Binder substitutions against a Vibrionaceae carrier domain-containing protein

The target is a carrier domain-containing protein from Vibrionaceae, possibly a single domain of it.

Target sequence: MFSVIVEIISKIKNDPSLIKIATPESHLIEDLNLDSLDIIDFLLELEVAFDLKFDFDKIDFSMMESIHALQAFIEQEKERSATA

Starting minibinder sequence: SEVEEAIREFEEIYDAIKNGEVTDKESIKELVKQIKDVEVAEEMLEVIDKIFRQAKNLSEEEREYVLKMVLFMFETTIPFYLREERRRRRRRQ

Predicted complex (target, then binder):
């Protein structure tokens, strides 16, 4: 999961160095420099990669604090989709 | 202050969409065009166009999906705007 997330970020930013720089603790905005447009593209790419349809009402800003937090959110969304 | 006023502008549009007062693409864009910070307004207009292009059909489900993304865009704009204003002030110092 971590490597897929970082590959998507690298693609969106057109910056392959992010693959080597990103860590589970990296803040998506402050460390990886995603702006507001990038975040929308990123979430749409995550939906494709993990076969999900996010409930944007329920996305918490805490998921942007680290890649680890984002992974936890994706796992939660997978469980929600499995029970629907 | 200018920051507080900008946040109020974002919150007013957010509330109008959330409450169902404004739900169509063109009406939302008209509200965004009134935002005083032209750079922010232009960026938001581009994102709104991209969001509405994600709708695969005109169903109620797809419309709710895109409106939720627009609301999410406003939720992320406030912290981004505060960060950019802090950065601008440092450069002027």
């Amino acid at each position: 999961m971590f490597s897929v997330i970082v590959e998507i970020i690298s693609k969106i930013k057109n910056d392959p160095s992010l693959i080597k720089i990103a860590t589970p603790e990296s803040h998506l905005i402050e460390d990886l420099n995603l702006d507001s447009l990038d975040i929308i593209d990123f979430l749409l790419e995550l939906e494709v990669a993990f076969d999900l349809k996010f409930d944007f009402d329920k996305i918490d800003f805490s998921m942007m604090e680290s890649i680890h937090a984002l992974q936890a959110f994706i796992e939660q969304e997978k469980e929600r989709s499995a029970t629907a | 202050s200018e920051v507080e006023e900008a946040i109020r502008e974002f919150e007013e549009i957010y509330d109008a969409i959330k409450n169902g007062e404004v739900t169509d693409k063109e009406s939302i864009k008209e509200l965004v065009k009134q935002i005083k910070d032209v750079e922010v307004a232009e960026e938001m207009l581009e994102v709104i166009d991209k969001i509405f292009r994600q709708a695969k059909n005109l169903s109620e489900e797809e419309r709710e999906y895109v409106l939720k993304m627009v609301l999410f865009m406003f939720e992320t704009t406030i912290p981004f705007y505060l960060r950019e204003e802090r950065r601008r002030r440092r450069r002027r110092q």

All structures and binding outcomes here are computed predictions, with no affinity measurements behind them.

Q: In the starting binder, loop residue D24 and helix 3 residue V40 make no lasting target contact, while Q54, also in helix 3, rests against target L44. Rate D24T+V40F+Q54R: helps, hurts, or neutral?

A: Helps, by prediction, making this the best design so far. F40 reaches target L37, as do binder M44 and M73. R54 keeps the L44 contact, forms a salt bridge with target E47 and hydrogen bonds to the backbone of target L52. T24 stays off the interface. Added hydrophobic cover and charge pairing are both plausible reasons, but neither is isolated.

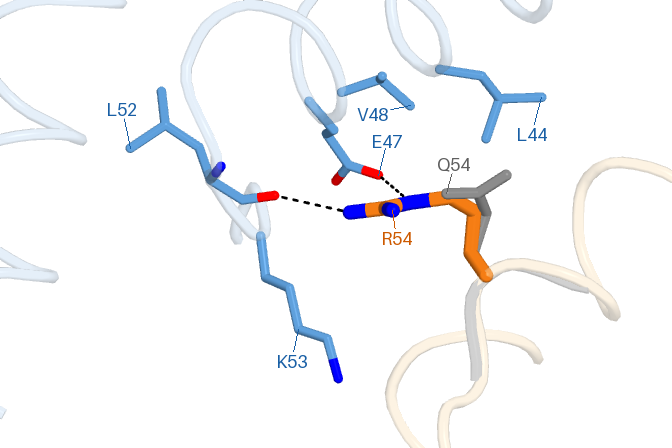
Q54R near target L44, E47 and L52, with the old binder overlaid on the new pose, the old side chain gray, the new one orange and target residues blue. Dashes in these pictures mark polar contacts in a single prediction; the text follows the consensus of the predictions, so the two can differ.

Q: Binder E43, in helix 3, only grazes target L37. If we swap in E43R, does the binder hold onto the target any differently?

A: Yes, it is predicted to hold on better, and E43R is kept. R43 forms salt bridges with target D35 and D38 and lies against L37. A positive charge likely suits this acidic patch better than a negative one.

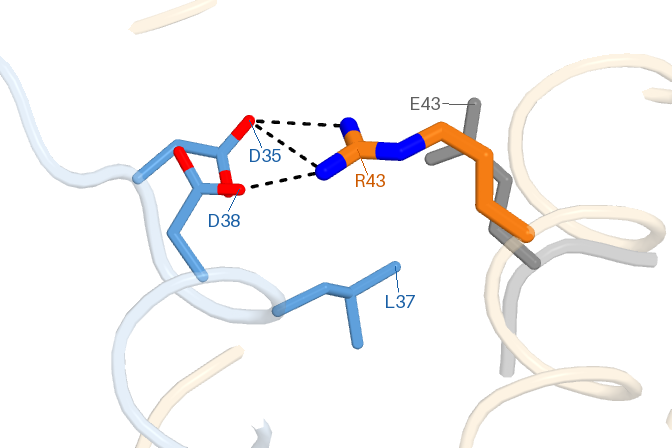
E43R beside target D35, L37 and D38.

Q: Binder R54 touches target L44, E47 and the L52 backbone. Y65, in helix 4, hydrogen bonds to target E47 and leans on K53. Assess whether R54L+Y65V damages binding.

A: It does; predicted binding suffers, and the variant is dropped. L54 retains only target L44, and V65 has no stable contact. Neither aliphatic side chain can bond to target E47, which may explain the loss, though their shares cannot be separated.

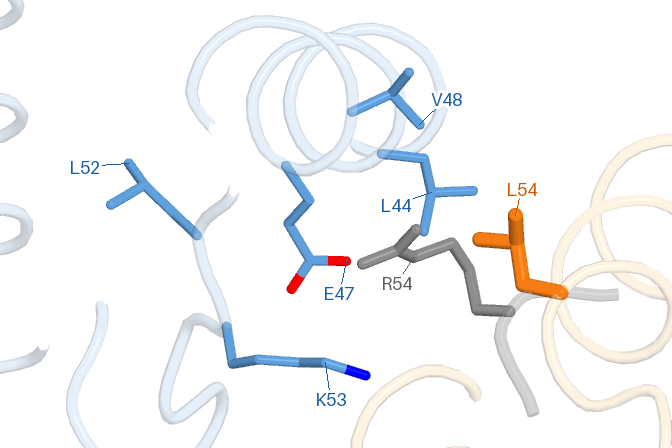
R54L near target L44, E47 and L52.

Q: Binder V47, in helix 3, meets target L37 and I40. In helix 4, E62 pairs with target K53 and K68 with target D57. Rate V47A+E62S+K68Y: helps, hurts, or neutral?

A: Hurts badly in the prediction, so it is discarded. The binder cannot be placed reliably on the target, leaving no new contacts to interpret. Shrinking a hydrophobic residue while removing salt bridges may be too much at once, but no single substitution can be blamed.

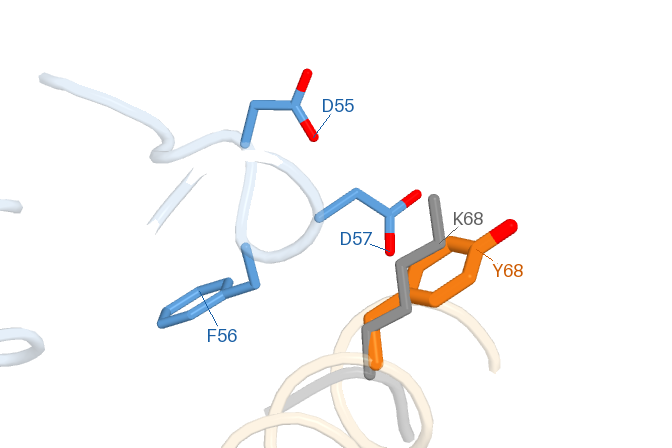
K68Y with target D55, F56 and D57.

Q: Binder M69, in helix 4, touches target L44 and F56. If we swap in M69V, does the hold change?

A: Yes, the modelled hold improves, and M69V is carried forward. V69 touches only F56, while binder Y65 gains contact with target F56 and binder K50 with target D41. A smaller side chain may let its neighbours settle closer.

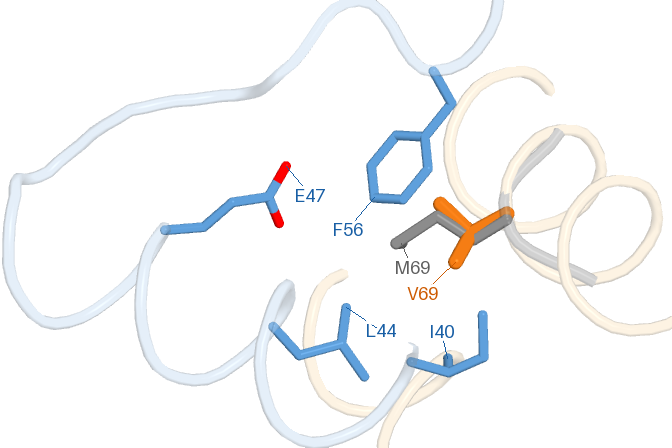
M69V among target I40, L44, E47 and F56.

Q: Binder T77, in helix 4, brushes target S36 and L37. Assess whether T77V damages binding.

A: It doesn't; predicted binding improves, and T77V stays. V77 nestles against target L37. Valine resembles threonine in shape but has a methyl in place of the hydroxyl, probably a better match for leucine. Other contacts shift too: binder T76 reaches target I40, while binder F80 lets go of target D35 and S36.

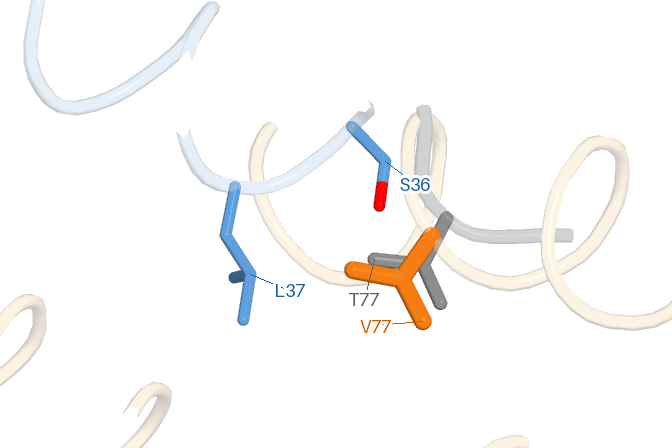
T77V next to target S36 and L37.

Q: Binder V69 touches target F56, and P79, further along helix 4, has no regular partner. Rate V69A+P79M: helps, hurts, or neutral?

A: Helps, according to the prediction, and both join the best design so far. A69 still touches F56, and M79 reaches target F61. Binder F80 gains target I29, and binder K68 pairs with target D55. Methionine adds hydrophobic surface, and removing proline may regularize the helix, but the credit cannot be divided between the substitutions.

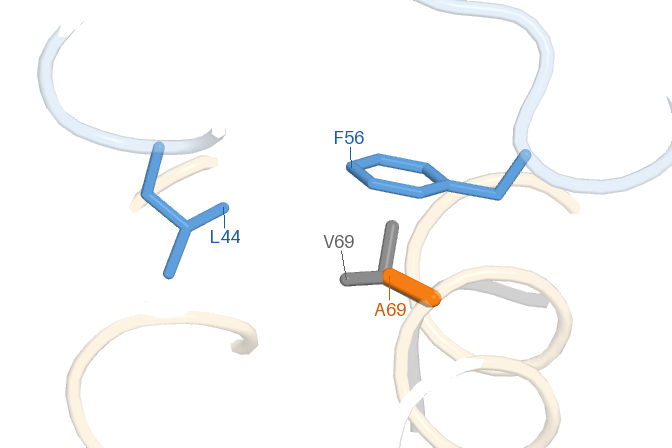
V69A near target L44 and F56.

Q: Binder R43 pairs with target D35 and D38, and R54 with target E47. F80, in helix 4, covers target I29, D35, S36 and I39. Rate the change in hold if we swap in R43Y+R54E+F80L: is it any different?

A: Yes, it is predicted to lose much of its hold, and the variant is set aside. Y43 keeps only its contact with target L37, E54 has no steady partner, and L80 misses target I39. The salt bridges from binder E62 to target K53 and binder K68 to target D55 also disappear. Losing both arginines opposite acidic residues is a likely cause, though the smaller side chain at 80 may contribute.

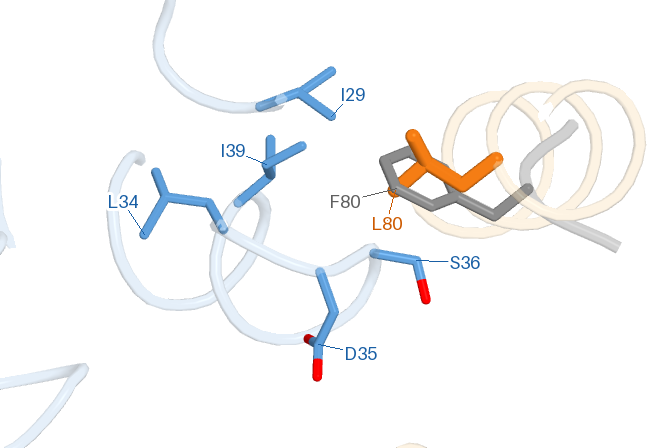
F80L with target I29, D35, S36 and I39.

Q: Binder Y65 hydrogen bonds to target E47 and lies against E47, K53 and F56. Assess whether Y65I damages binding.

A: It does; computed binding suffers, so Y65 remains. I65 just skims target K53. Like valine earlier, isoleucine lacks tyrosine's reach and hydroxyl, suggesting that hydrophobicity alone is not enough here.

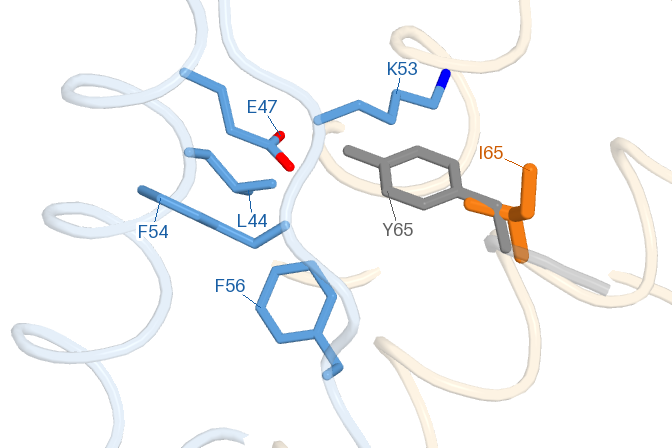
Y65I near target E47, K53 and F56.

Q: Binder E42 and E46, in helix 3, and E60, in helix 4, have no sustained target contact. Rate E42R+E46K+E60P: helps, hurts, or neutral?

A: Neutral in the prediction, and none is adopted. The new residues also stay clear of the target, although binder K50 gains a salt bridge with target E45 and binder V47 loses target L37. Extra positive charge seems to offer little when it has no direct partner.

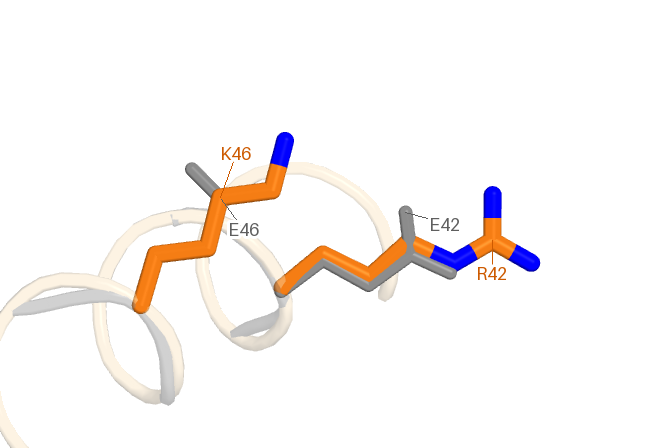
E42R and E46K, with no target residue close enough to draw.

Q: Binder E62 forms a salt bridge with target K53. If we swap in E62Y, does the binder hold on any differently?

A: Not really; the predicted hold is about the same, and E62 stays. Y62 makes no lasting contact, while binder L58 meets target K53 and binder R54 meets target L44. The salt bridge may be worth little, or these gains may offset its loss.

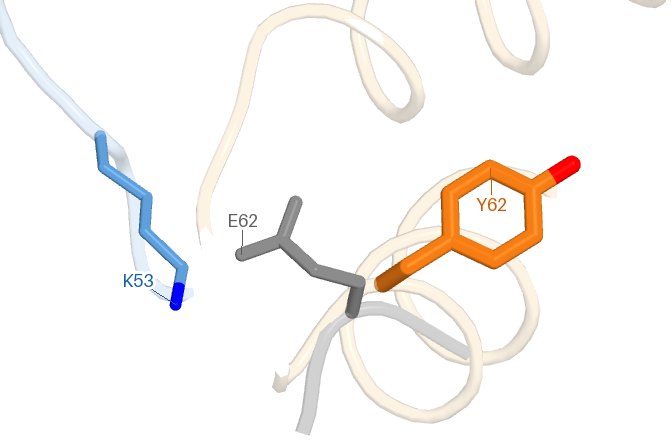
E62Y with target K53.

Q: Binder K50, in helix 3, lies against target D41 and forms a salt bridge with it. Assess whether K50E damages binding.

A: It does; modelled binding suffers, and K50 is retained. E50 touches target L44 instead. Binder I51 loses that leucine, and binder R54 loses target V48 and the L52 backbone bond. Repulsion from D41 probably unsettles this stretch of helix.

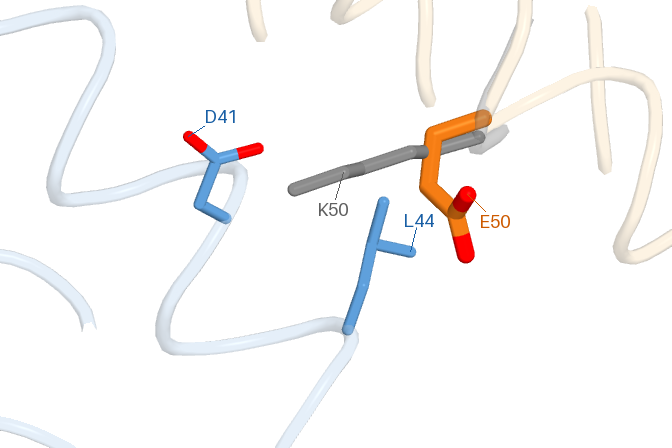
K50E near target D41 and L44.

Q: Binder R88, late in helix 4, has no consistent target contact. Rate R88E: helps, hurts, or neutral?

A: Neutral, as predicted binding goes, and it is not kept. E88 has no partner either, so the charge reversal is probably too remote to matter.

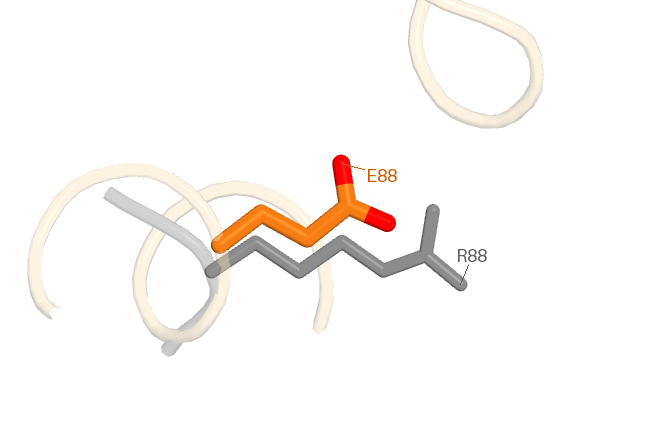
R88E, with no target residue near enough to show.

Q: Binder M44, in helix 3, rests against target L37. If we swap in M44R, does the binder hold on any differently?

A: Yes, it is predicted to lose hold, so M44 stays. R44 still touches L37 but forms no salt bridge, while binder V77 loses L37 and binder R54 loses target V48. Unlike the arginine at 43, this one likely brings an unpaired charge into a hydrophobic cluster.

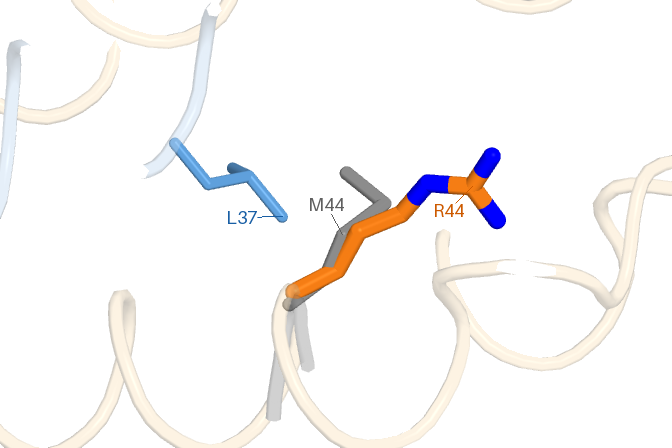
M44R beside target L37.

Q: Binder F40 touches target L37, and binder A69 touches target F56. Assess whether F40Y+A69Y damages binding.

A: It does; predicted binding suffers severely, and the variant is dropped. Y40 keeps L37 and hydrogen bonds to target S36. Y69 contacts target I40, L44, E47 and F56, with hydrogen bonds to E47 and the L44 backbone. However, binder R54 and Y65 no longer sit snugly against E47. The added contacts alone do not explain the result. Crowding at 69 would fit the earlier gain from M69V, but F40Y may share the blame.

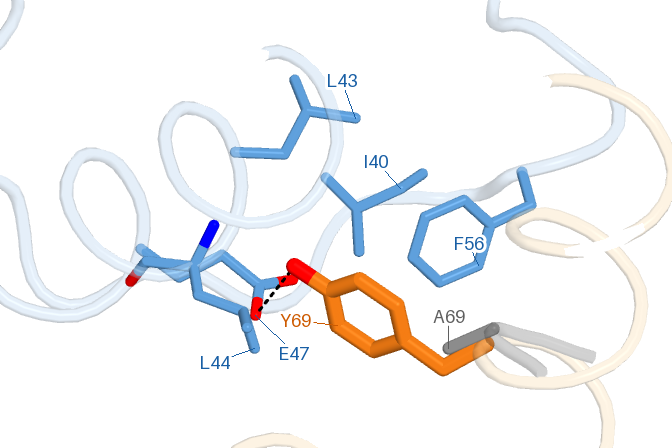
A69Y among target I40, L44, E47 and F56.

Q: Binder F80 spans target I29, D35, S36 and I39. Rate F80H: helps, hurts, or neutral?

A: Hurts, with a large predicted loss, so F80 remains. H80 touches only target S36. The smaller, more polar ring apparently cannot cover the isoleucines, and leucine at this position also failed to reach I39.

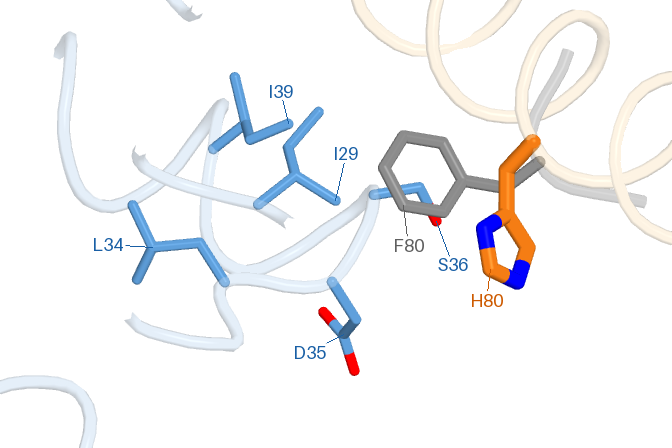
F80H near target I29, D35, S36 and I39.

Q: Binder R83, in helix 4, forms a salt bridge with target E30. If we swap in R83E, does the hold change?

A: Not really; it is computed to be much as before, and R83 is retained. E83 has no stable contact. This pairing is probably exposed enough to add little, with room for glutamate to turn away.

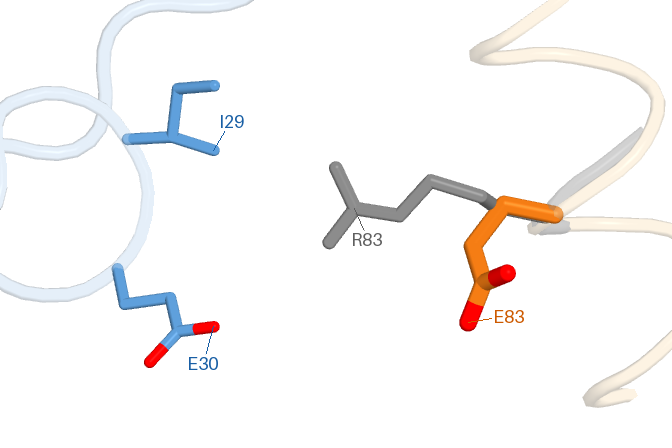
R83E with target I29 and E30.

The best design overall carries D24T+V40F+E43R+Q54R+M69A+T77V+P79M. It is predicted to bind far better than the start, and its interface is modelled with confidence.

Final sequence: SEVEEAIREFEEIYDAIKNGEVTTKESIKELVKQIKDVEFAERMLEVIDKIFRRAKNLSEEEREYVLKAVLFMFETVIMFYLREERRRRRRRQ

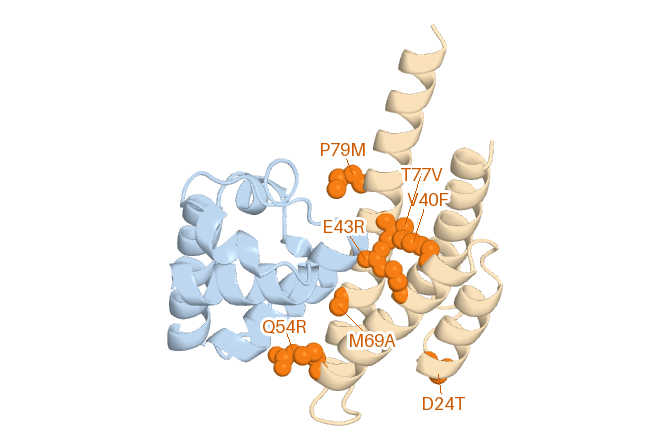
The whole final complex, with the target pale blue, the binder pale orange and side chains that differ from the start as orange spheres.

The predictions favor hydrophobic packing from binder helices 3 and 4, flanked by well-placed positive charges. Target L37 is surrounded by binder F40, M44, V47, M73 and V77, and the single substitutions at 44 and 77 both favor a nonpolar side chain. Binder F72, never varied, sits against target I40, L43, F56, I59 and F61, with M79 also reaching F61. Position 80 prefers phenylalanine over target I29 and I39, position 65 prefers tyrosine between target E47 and F56, and position 69 appears to want something small.

Among the binder's charges, the predictions favor R43 opposite target D35 and D38, and K50 opposite target D41. R54 opposite target E47 also looks useful, though it is only ever changed alongside other residues. The salt bridges from binder 62 and 83 appear individually dispensable, and charge changes away from the interface do little. The predictions argue against acidic residues at 43 and 50, arginine at 44, short aliphatic residues at 65, histidine at 80 and, less certainly, bulk at 69.